The surface this nanobody covers on a Pseudoalteromonas porin is mostly β-strand, with a few adjoining loops. It is rich in acidic side chains, interspersed with aromatic and aliphatic ones.

Target: MKALSLIGLLFYSGFSMANSHEVSVGFGEFLEIEDGFLGVQYRHYLTELENDGTPYGLQGYLQKSNNFSVGGFKNDDWHLYQADAEFFIGRDWRVAVDVTQFRDDSALFTATRDTIALVQVGRFVSENMQLGVTLIGERSEFDNYGVDERDTETAIAPFFRYTEIDNGVGWDVKMQKVAADIDFWQIHAGYYLAKNWQISASARLREDDFDQSVVELQTDYWFSSQSALKFGIGSALDDGGINTITLIYTQRF

Starting nanobody: EVQLVESGGGLVQAGGSLRLSCAASGFKVRISVMTWYRQAPGKEREWVAAIDPGGNGEYADSVKGRFTISRDNSKNTVYLQMNSLKPEDTAVYYCNVKKIGIDGYLRDYWGQGTQVTVSS

In silico complex, binder last:
Amino acid sequence: MKALSLIGLLFYSGFSMANSHEVSVGFGEFLEIEDGFLGVQYRHYLTELENDGTPYGLQGYLQKSNNFSVGGFKNDDWHLYQADAEFFIGRDWRVAVDVTQFRDDSALFTATRDTIALVQVGRFVSENMQLGVTLIGERSEFDNYGVDERDTETAIAPFFRYTEIDNGVGWDVKMQKVAADIDFWQIHAGYYLAKNWQISASARLREDDFDQSVVELQTDYWFSSQSALKFGIGSALDDGGINTITLIYTQRF
Amino acid sequence: EVQLVESGGGLVQAGGSLRLSCAASGFKVRISVMTWYRQAPGKEREWVAAIDPGGNGEYADSVKGRFTISRDNSKNTVYLQMNSLKPEDTAVYYCNVKKIGIDGYLRDYWGQGTQVTVSS
Repeated sequence: MKALSLIGLLFYSGFSMANSHEVSVGFGEFLEIEDGFLGVQYRHYLTELENDGTPYGLQGYLQKSNNFSVGGFKNDDWHLYQADAEFFIGRDWRVAVDVTQFRDDSALFTATRDTIALVQVGRFVSENMQLGVTLIGERSEFDNYGVDERDTETAIAPFFRYTEIDNGVGWDVKMQKVAADIDFWQIHAGYYLAKNWQISASARLREDDFDQSVVELQTDYWFSSQSALKFGIGSALDDGGINTITLIYTQRF
Repeated sequence: EVQLVESGGGLVQAGGSLRLSCAASGFKVRISVMTWYRQAPGKEREWVAAIDPGGNGEYADSVKGRFTISRDNSKNTVYLQMNSLKPEDTAVYYCNVKKIGIDGYLRDYWGQGTQVTVSS
């Protein structure tokens, strides 16, 4: 593992606040990419998170704290930039947005760009359940004088989320069906063994080619209310072995 | 759906020429980096040539000066013109594009390949 000394400087300087900021550093692999990405993300919670017995990793959602993040990730050939925001409006509504851009900066050619944006609008229909719709857009473009040279794909996905936590223990389950050129399901089931420990499984199931579906297993462990390690492994169903590894450290302050 | 279909392979004598085609669907070739690879029996798949959206081509040293990559945007098709073919060029030739899917995954897409056989 290659260490990033710059991240140590960031952690040492930010020790004065309680639970409004997060810095994450990690390594992650995508299927079909030869090298994994190494990167950094910053998240700001607009309402300070309280240690109220709920799971540390779910406090933003359960306490309905508006938040945003920005991140940058790279390998030898690619740069990835990401931003997201999550807004809780009144008691009943949630809006989330995410924009991710991939740049191919391989030594052979100037950058092409692929941008994925989503907007998720949900309504809390009970304390434990959110229902809604995700709108997704993908745009591929070439950065040569900025004209109408682009491909666009869009999708719509009804979704639900069921979250039931009692004394730091319980379930967080998300599911959506994406209606796109190729339909697929995204399913995530997380279980909190304690407020400081989650295990989870995720699947992306392709209807047109089930063998290209992906499954992931993850664990998220908080050593304190402020520091955590997430580890994950993933596999495509046609390979049967471990294809990807994720390792993320998070420092909250 | 992204699909790539190669054609134009065959048997040719050394010194001869072939033109390979890669018909693409589900995306615009004009704004993509399109790549040709080849794989000889018992060897790893090797990079041969690529064309960027601006029309600029790049080539592996082993084929430079003999192969030309081009495209026809109206047909959404990429070509590999192979001249002065050598027995060492015998391989299955694959067309490739890398794209970010709407599911957020970066994926390679490959055609099924077309066989090129160069006899001496």

Nothing here is measured in the lab: structures and outcomes are both computed. Numbering runs sequentially along each chain, without an antibody scheme. All mutations are in the binder, and each variant is built on and compared with the best design so far, called the reference.

## Variant 1: K28P, I100L

The predicted verdict on K28P in CDR1 with I100L in CDR3 is inconsequential. Neither the start nor this variant can be placed reliably on the porin, so there are no contacts to compare. The start remains the reference.

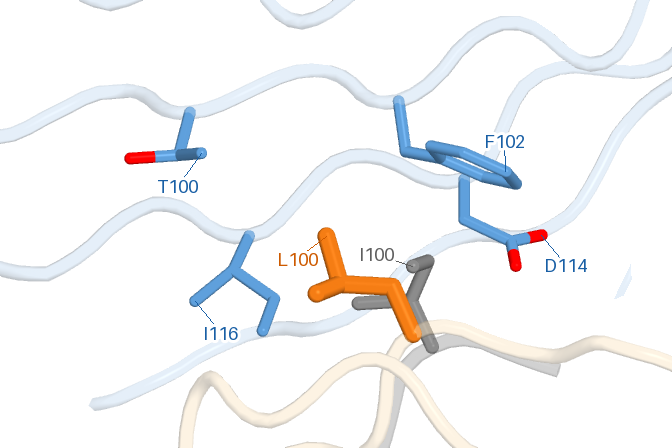
I100L near target T100, F102, D114 and I116, with the old side chain gray, the new one orange and target residues blue. In every panel, a dashed line is a polar contact in that particular model; some don't hold up in repeat predictions, and the text doesn't count them.

## Variant 2: P53K, G101N

With P53K in CDR2 and G101N in CDR3, the nanobody is expected to bind less avidly than the reference. Both mutations add polar side chains and alter backbone freedom, but without a dependable pose the loss is unexplained.

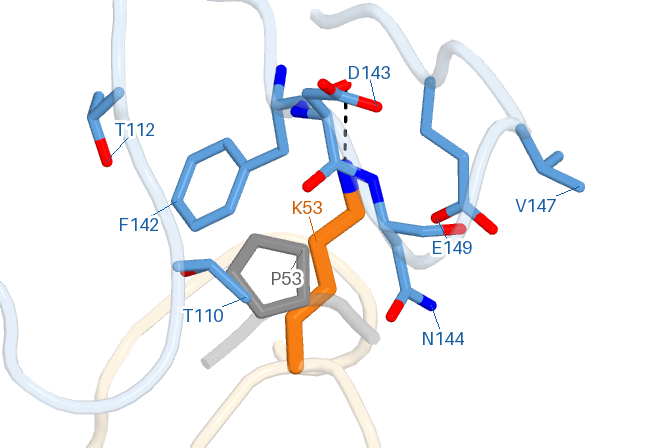
P53K with target T110, T112, F142 and N144.

## Variant 3: K99L, Y105D

According to the model, K99L with Y105D decreases binding. CDR3 becomes more negative, which might suit an acidic target poorly, though the placement is too uncertain to confirm that.

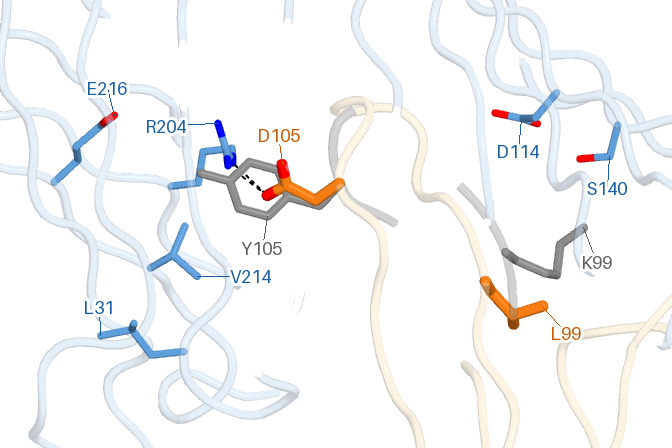
K99L and Y105D with target D114, S140, R204 and E216.

## Variant 4: N56D, D103W

The sequence containing N56D and D103W is predicted to bind more loosely. CDR2 gains an acid while CDR3 trades one for a bulky ring. Again, no reliable contacts explain the result.

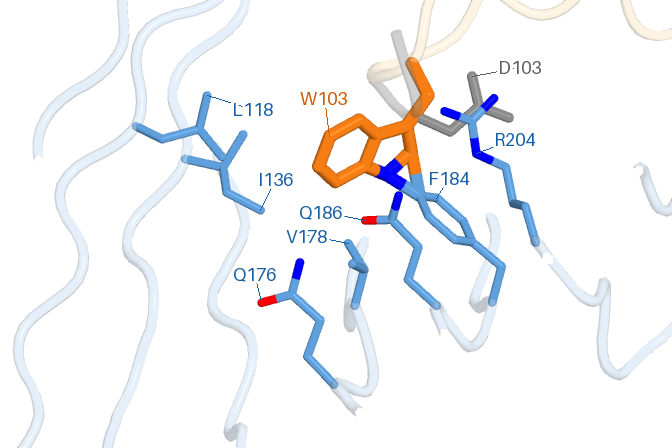
D103W with target I136, F184, Q186 and R204.

## Variant 5: K28L, Y105T

K28L with Y105T does essentially nothing to predicted binding. Removing a CDR1 charge and a CDR3 ring leaves the pose unresolved, and the start is still the reference.

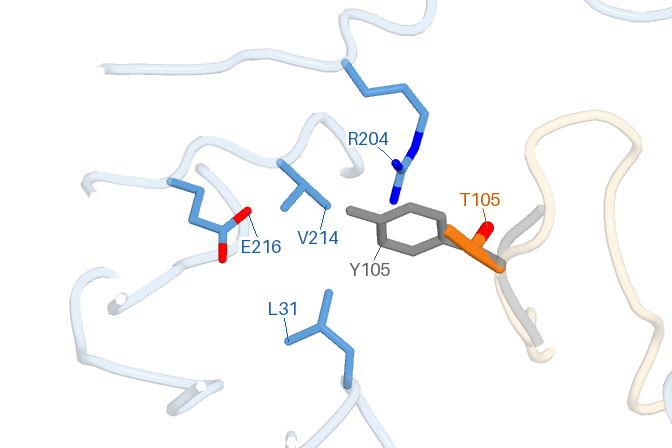
Y105T with target L31, R204, V214 and E216.

## Variant 6: P53G, I100L

The computed verdict on P53G with I100L is strongly beneficial, and both carry forward. A defined pose emerges: binder L100 nestles against target T100, F102, D114 and I116, with a backbone hydrogen bond to D114. Binder G53 only grazes target T112 and F142.

I100L gave no gain alongside K28P, so the leucine seems to need help. Replacing rigid proline with glycine may let CDR2 settle against the strands, but neither mutation is tested alone.

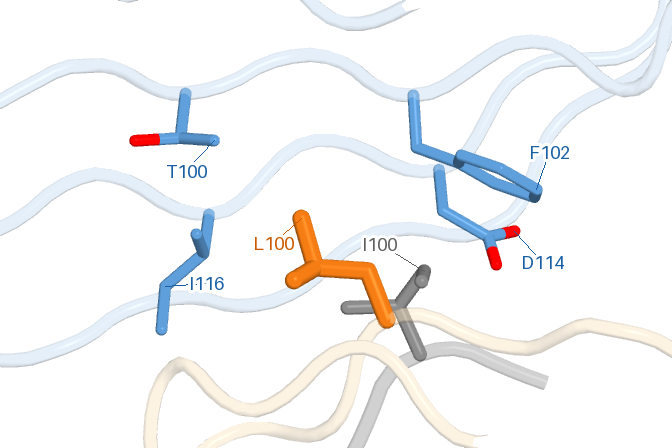
I100L with target T100, F102, D114 and I116.

## Variant 7: G53T, D108S

The G53T and D108S variant is predicted to bind far less avidly than the reference. Binder T53 now rests on target F142 and binder V33 reaches target A107, but position 108 in CDR3 nearly loses its hold on target I33. Either that lost packing or a stiffer CDR2 could be responsible.

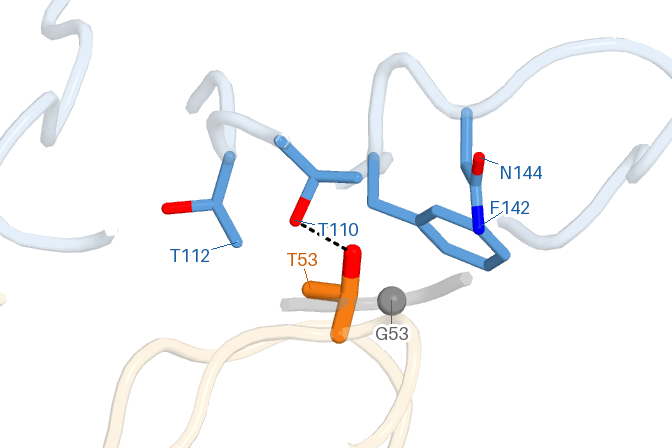
G53T with target T110, T112, F142 and N144.

## Variant 8: K28D, G54F

In the model, K28D with G54F decreases binding. Binder F54 covers target F142, N144 and V147, where glycine only brushed F142. Meanwhile, binder position 28 loses its light contact with target R150 and D151. An acid near D151 may be unwelcome, or CDR2 may need its glycine.

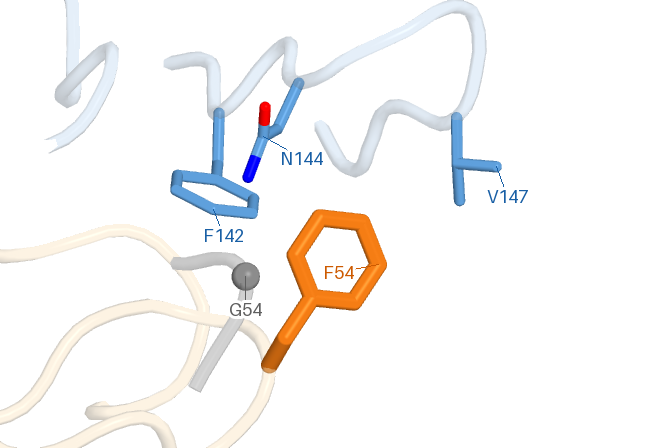
G54F with target F142, N144 and V147.

## Variant 9: D108L

The sequence containing D108L is predicted to bind more tightly and becomes the reference. The aspartate lay against target I33, whereas leucine engages both F30 and I33, plausibly because a hydrophobic side chain covers this patch without the cost of burying a charge. Binder Y37, Y105 and L106 also gain packing against target I33, E216 and F30, respectively.

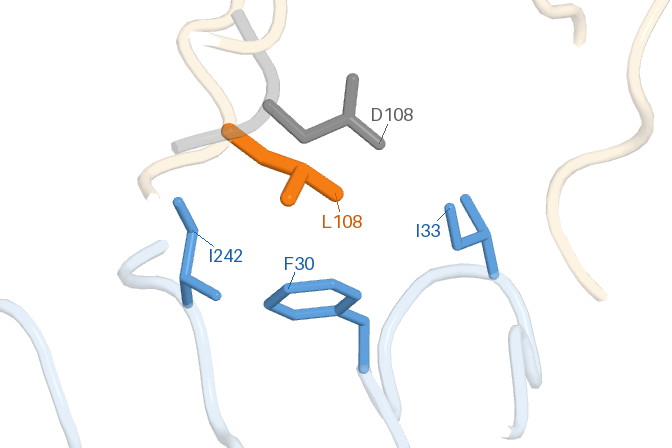
D108L with target F30, I33 and I242.

## Variant 10: G54Q, L100I

What G54Q with L100I does to predicted binding is reduce it sharply. Binder G54 had skimmed target F142 and N144, and binder L100 had sat against target F102 and I116, but now no reliable pose remains. Every design so far with β-branched isoleucine at 100 lacks one, which suggests that leucine's shape matters, although G54Q may contribute.

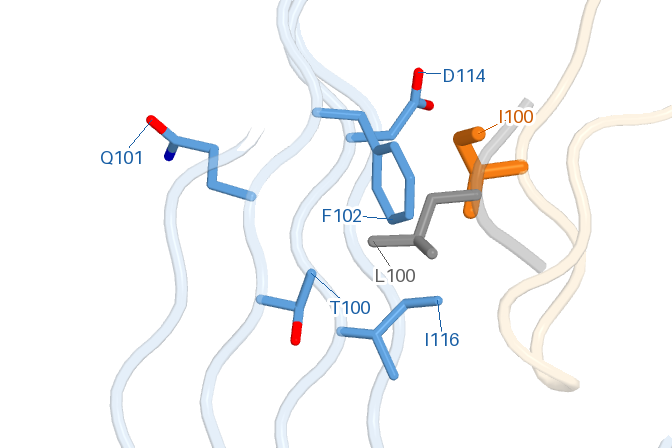
L100I with target T100, F102, D114 and I116.

## Variant 11: V33S

The predicted verdict on V33S in CDR1 is detrimental. Valine packed against target D104, while the smaller, polar serine only grazes D104 and T112. That loss apparently outweighs new contacts between binder E1 and target R206 and between binder K98 and target D35, the latter a salt bridge.

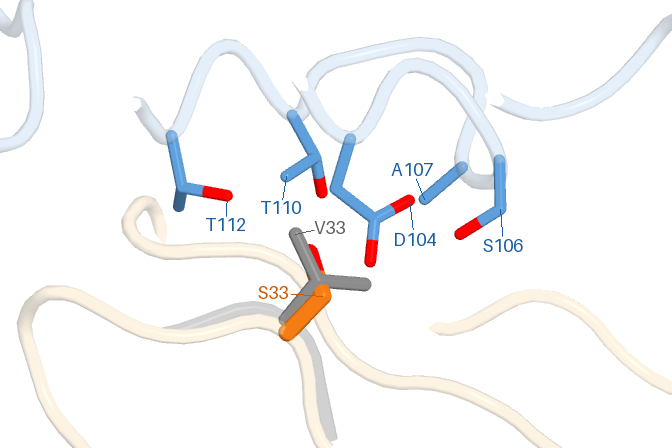
V33S with target D104, A107 and T112.

## Variant 12: S32M, I102L

The S32M and I102L variant is expected to bind more avidly, and both mutations join the reference. In CDR1, M32 lies against target T112, which serine scarcely reached, and binder I31 gains a backbone hydrogen bond to the same threonine. In CDR3, L102 keeps target I136, E153 and F184 but releases E138 and T154.

Binder E1 gains packing on target F184 and a salt bridge to R204, while binder K99 and D103 lose hydrogen bonds and Y105 loses packing. A better-seated CDR1 is a plausible explanation, but the two mutations cannot be separated.

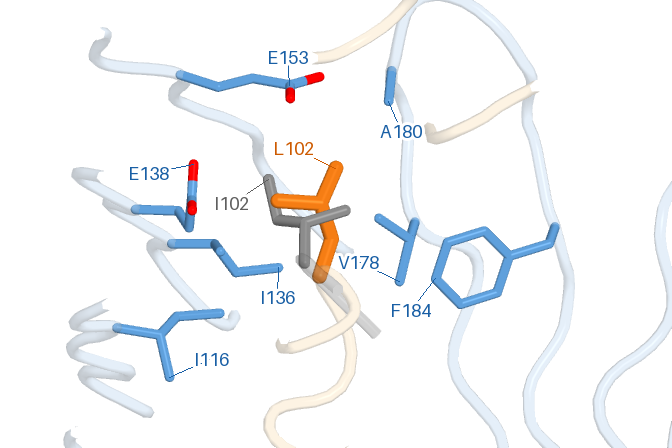
I102L with target I136, E138, E153 and F184.

## Variant 13: D52N

According to the model, D52N in CDR2 leaves binding about the same, so the reference stands. Aspartate packed against target A107 and hydrogen-bonded to T110, whereas asparagine makes no lasting contact. The hydrogen bond from binder Y109 to target R204 also goes, so these interactions appear to add little net stability.

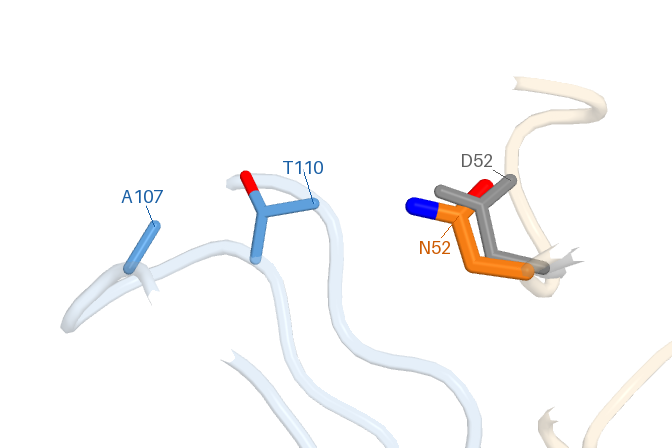
D52N with target A107 and T110.

## Variant 14: D103T, Y105F

The sequence containing D103T and Y105F is predicted to bind far more loosely. Binder T103 still meets target F184 and hydrogen-bonds to Q186 and R204, but the salt bridge to R204 is gone. The ring at binder position 105 is peripheral before and after. The missing charge is a reasonable suspect, though binder I31 also loses packing on target E141 and R150.

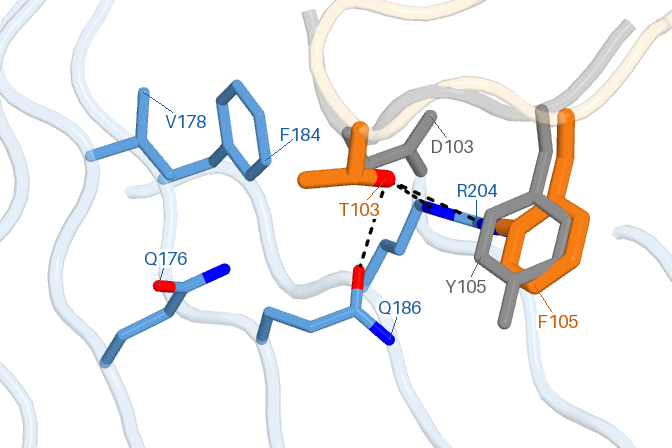
D103T and Y105F with target F184, Q186 and R204.

## Variant 15: G53K, G101Y

The expected effect of G53K with G101Y is a large reduction in binding. These binder glycines lightly touched target F142 and I116, respectively, and the variant has no trustworthy pose. Large side chains may not fit there, or the loops may need glycine's flexibility.

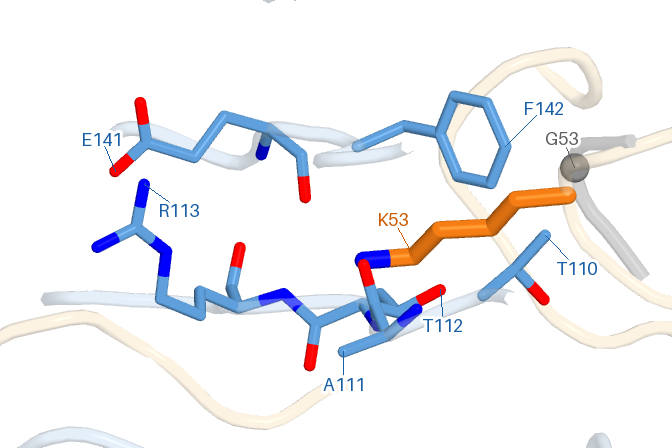
G53K laid onto the earlier design's pose, with target T110, T112, E141 and F142.

## Variant 16: L102W, D103W

The computed verdict on L102W with D103W is strongly detrimental. Both rings find partners: binder W102 meets target I136, A155 and F184, and binder W103 meets target Q176 and Q186. However, the salt bridge from position 103 to target R204 disappears, and binder I31 loses its hydrogen bond to target T112 and its packing on E141 and R150. Extra bulk in CDR3 may be shifting CDR1 out of place.

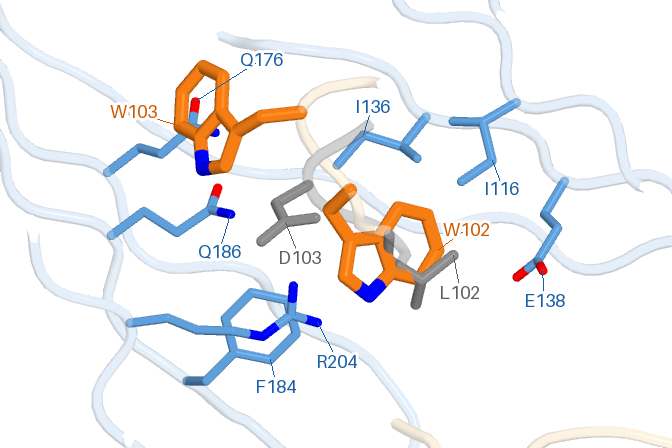
L102W and D103W with target I136, Q176, F184, Q186 and R204.

## Variant 17: V33F, L100F

The V33F and L100F variant is predicted to bind far less avidly than the reference. Binder V33 rested on target D104 and binder L100 filled the site around target F102 and I116. With phenylalanines the placement becomes uncertain, perhaps because one or both sites are overfilled.

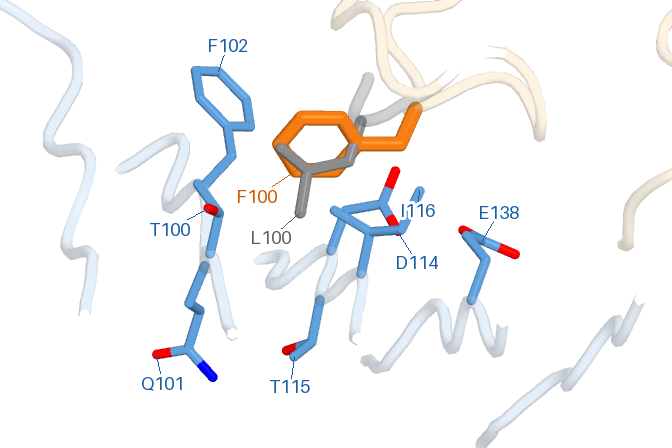
L100F with target T100, F102, D114 and I116.

## What the predictions favor

The best design is variant 12, which carries S32M, P53G, I100L, I102L and D108L. It has a confidently modelled interface and is predicted to bind far better than the start.

Final nanobody: EVQLVESGGGLVQAGGSLRLSCAASGFKVRIMVMTWYRQAPGKEREWVAAIDGGGNGEYADSVKGRFTISRDNSKNTVYLQMNSLKPEDTAVYYCNVKKLGLDGYLRLYWGQGTQVTVSS

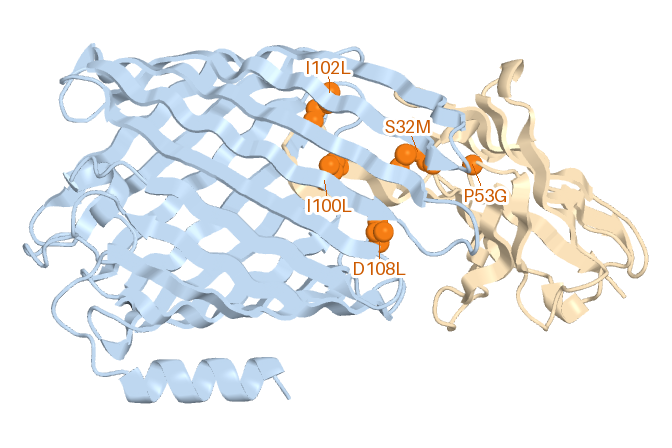
The final complex, with the target pale blue, the binder pale orange and side chains that differ from the start as orange spheres.

The predictions favor medium-sized hydrophobic side chains in CDR3: L100 against target F102 and I116, L102 against target I136 and F184, and L108 against target F30 and I33. Only the last is shown to help on its own. Around them sit complementary charges, with binder K98 pairing with target D35, binder K99 with target D114 and E138, and binder D103 with target R204.

In CDR1, the favored arrangement has I31 and M32 meeting target T112, and valine at 33 against target D104. Binder position 52 tolerates asparagine, while glycine looks safest at 53, 54 and 101. The predictions argue against serine at 33 and, on the evidence of paired mutations, against isoleucine at 100, losing the acid at 103, or putting large aromatics at 33, 54 or 100 through 103.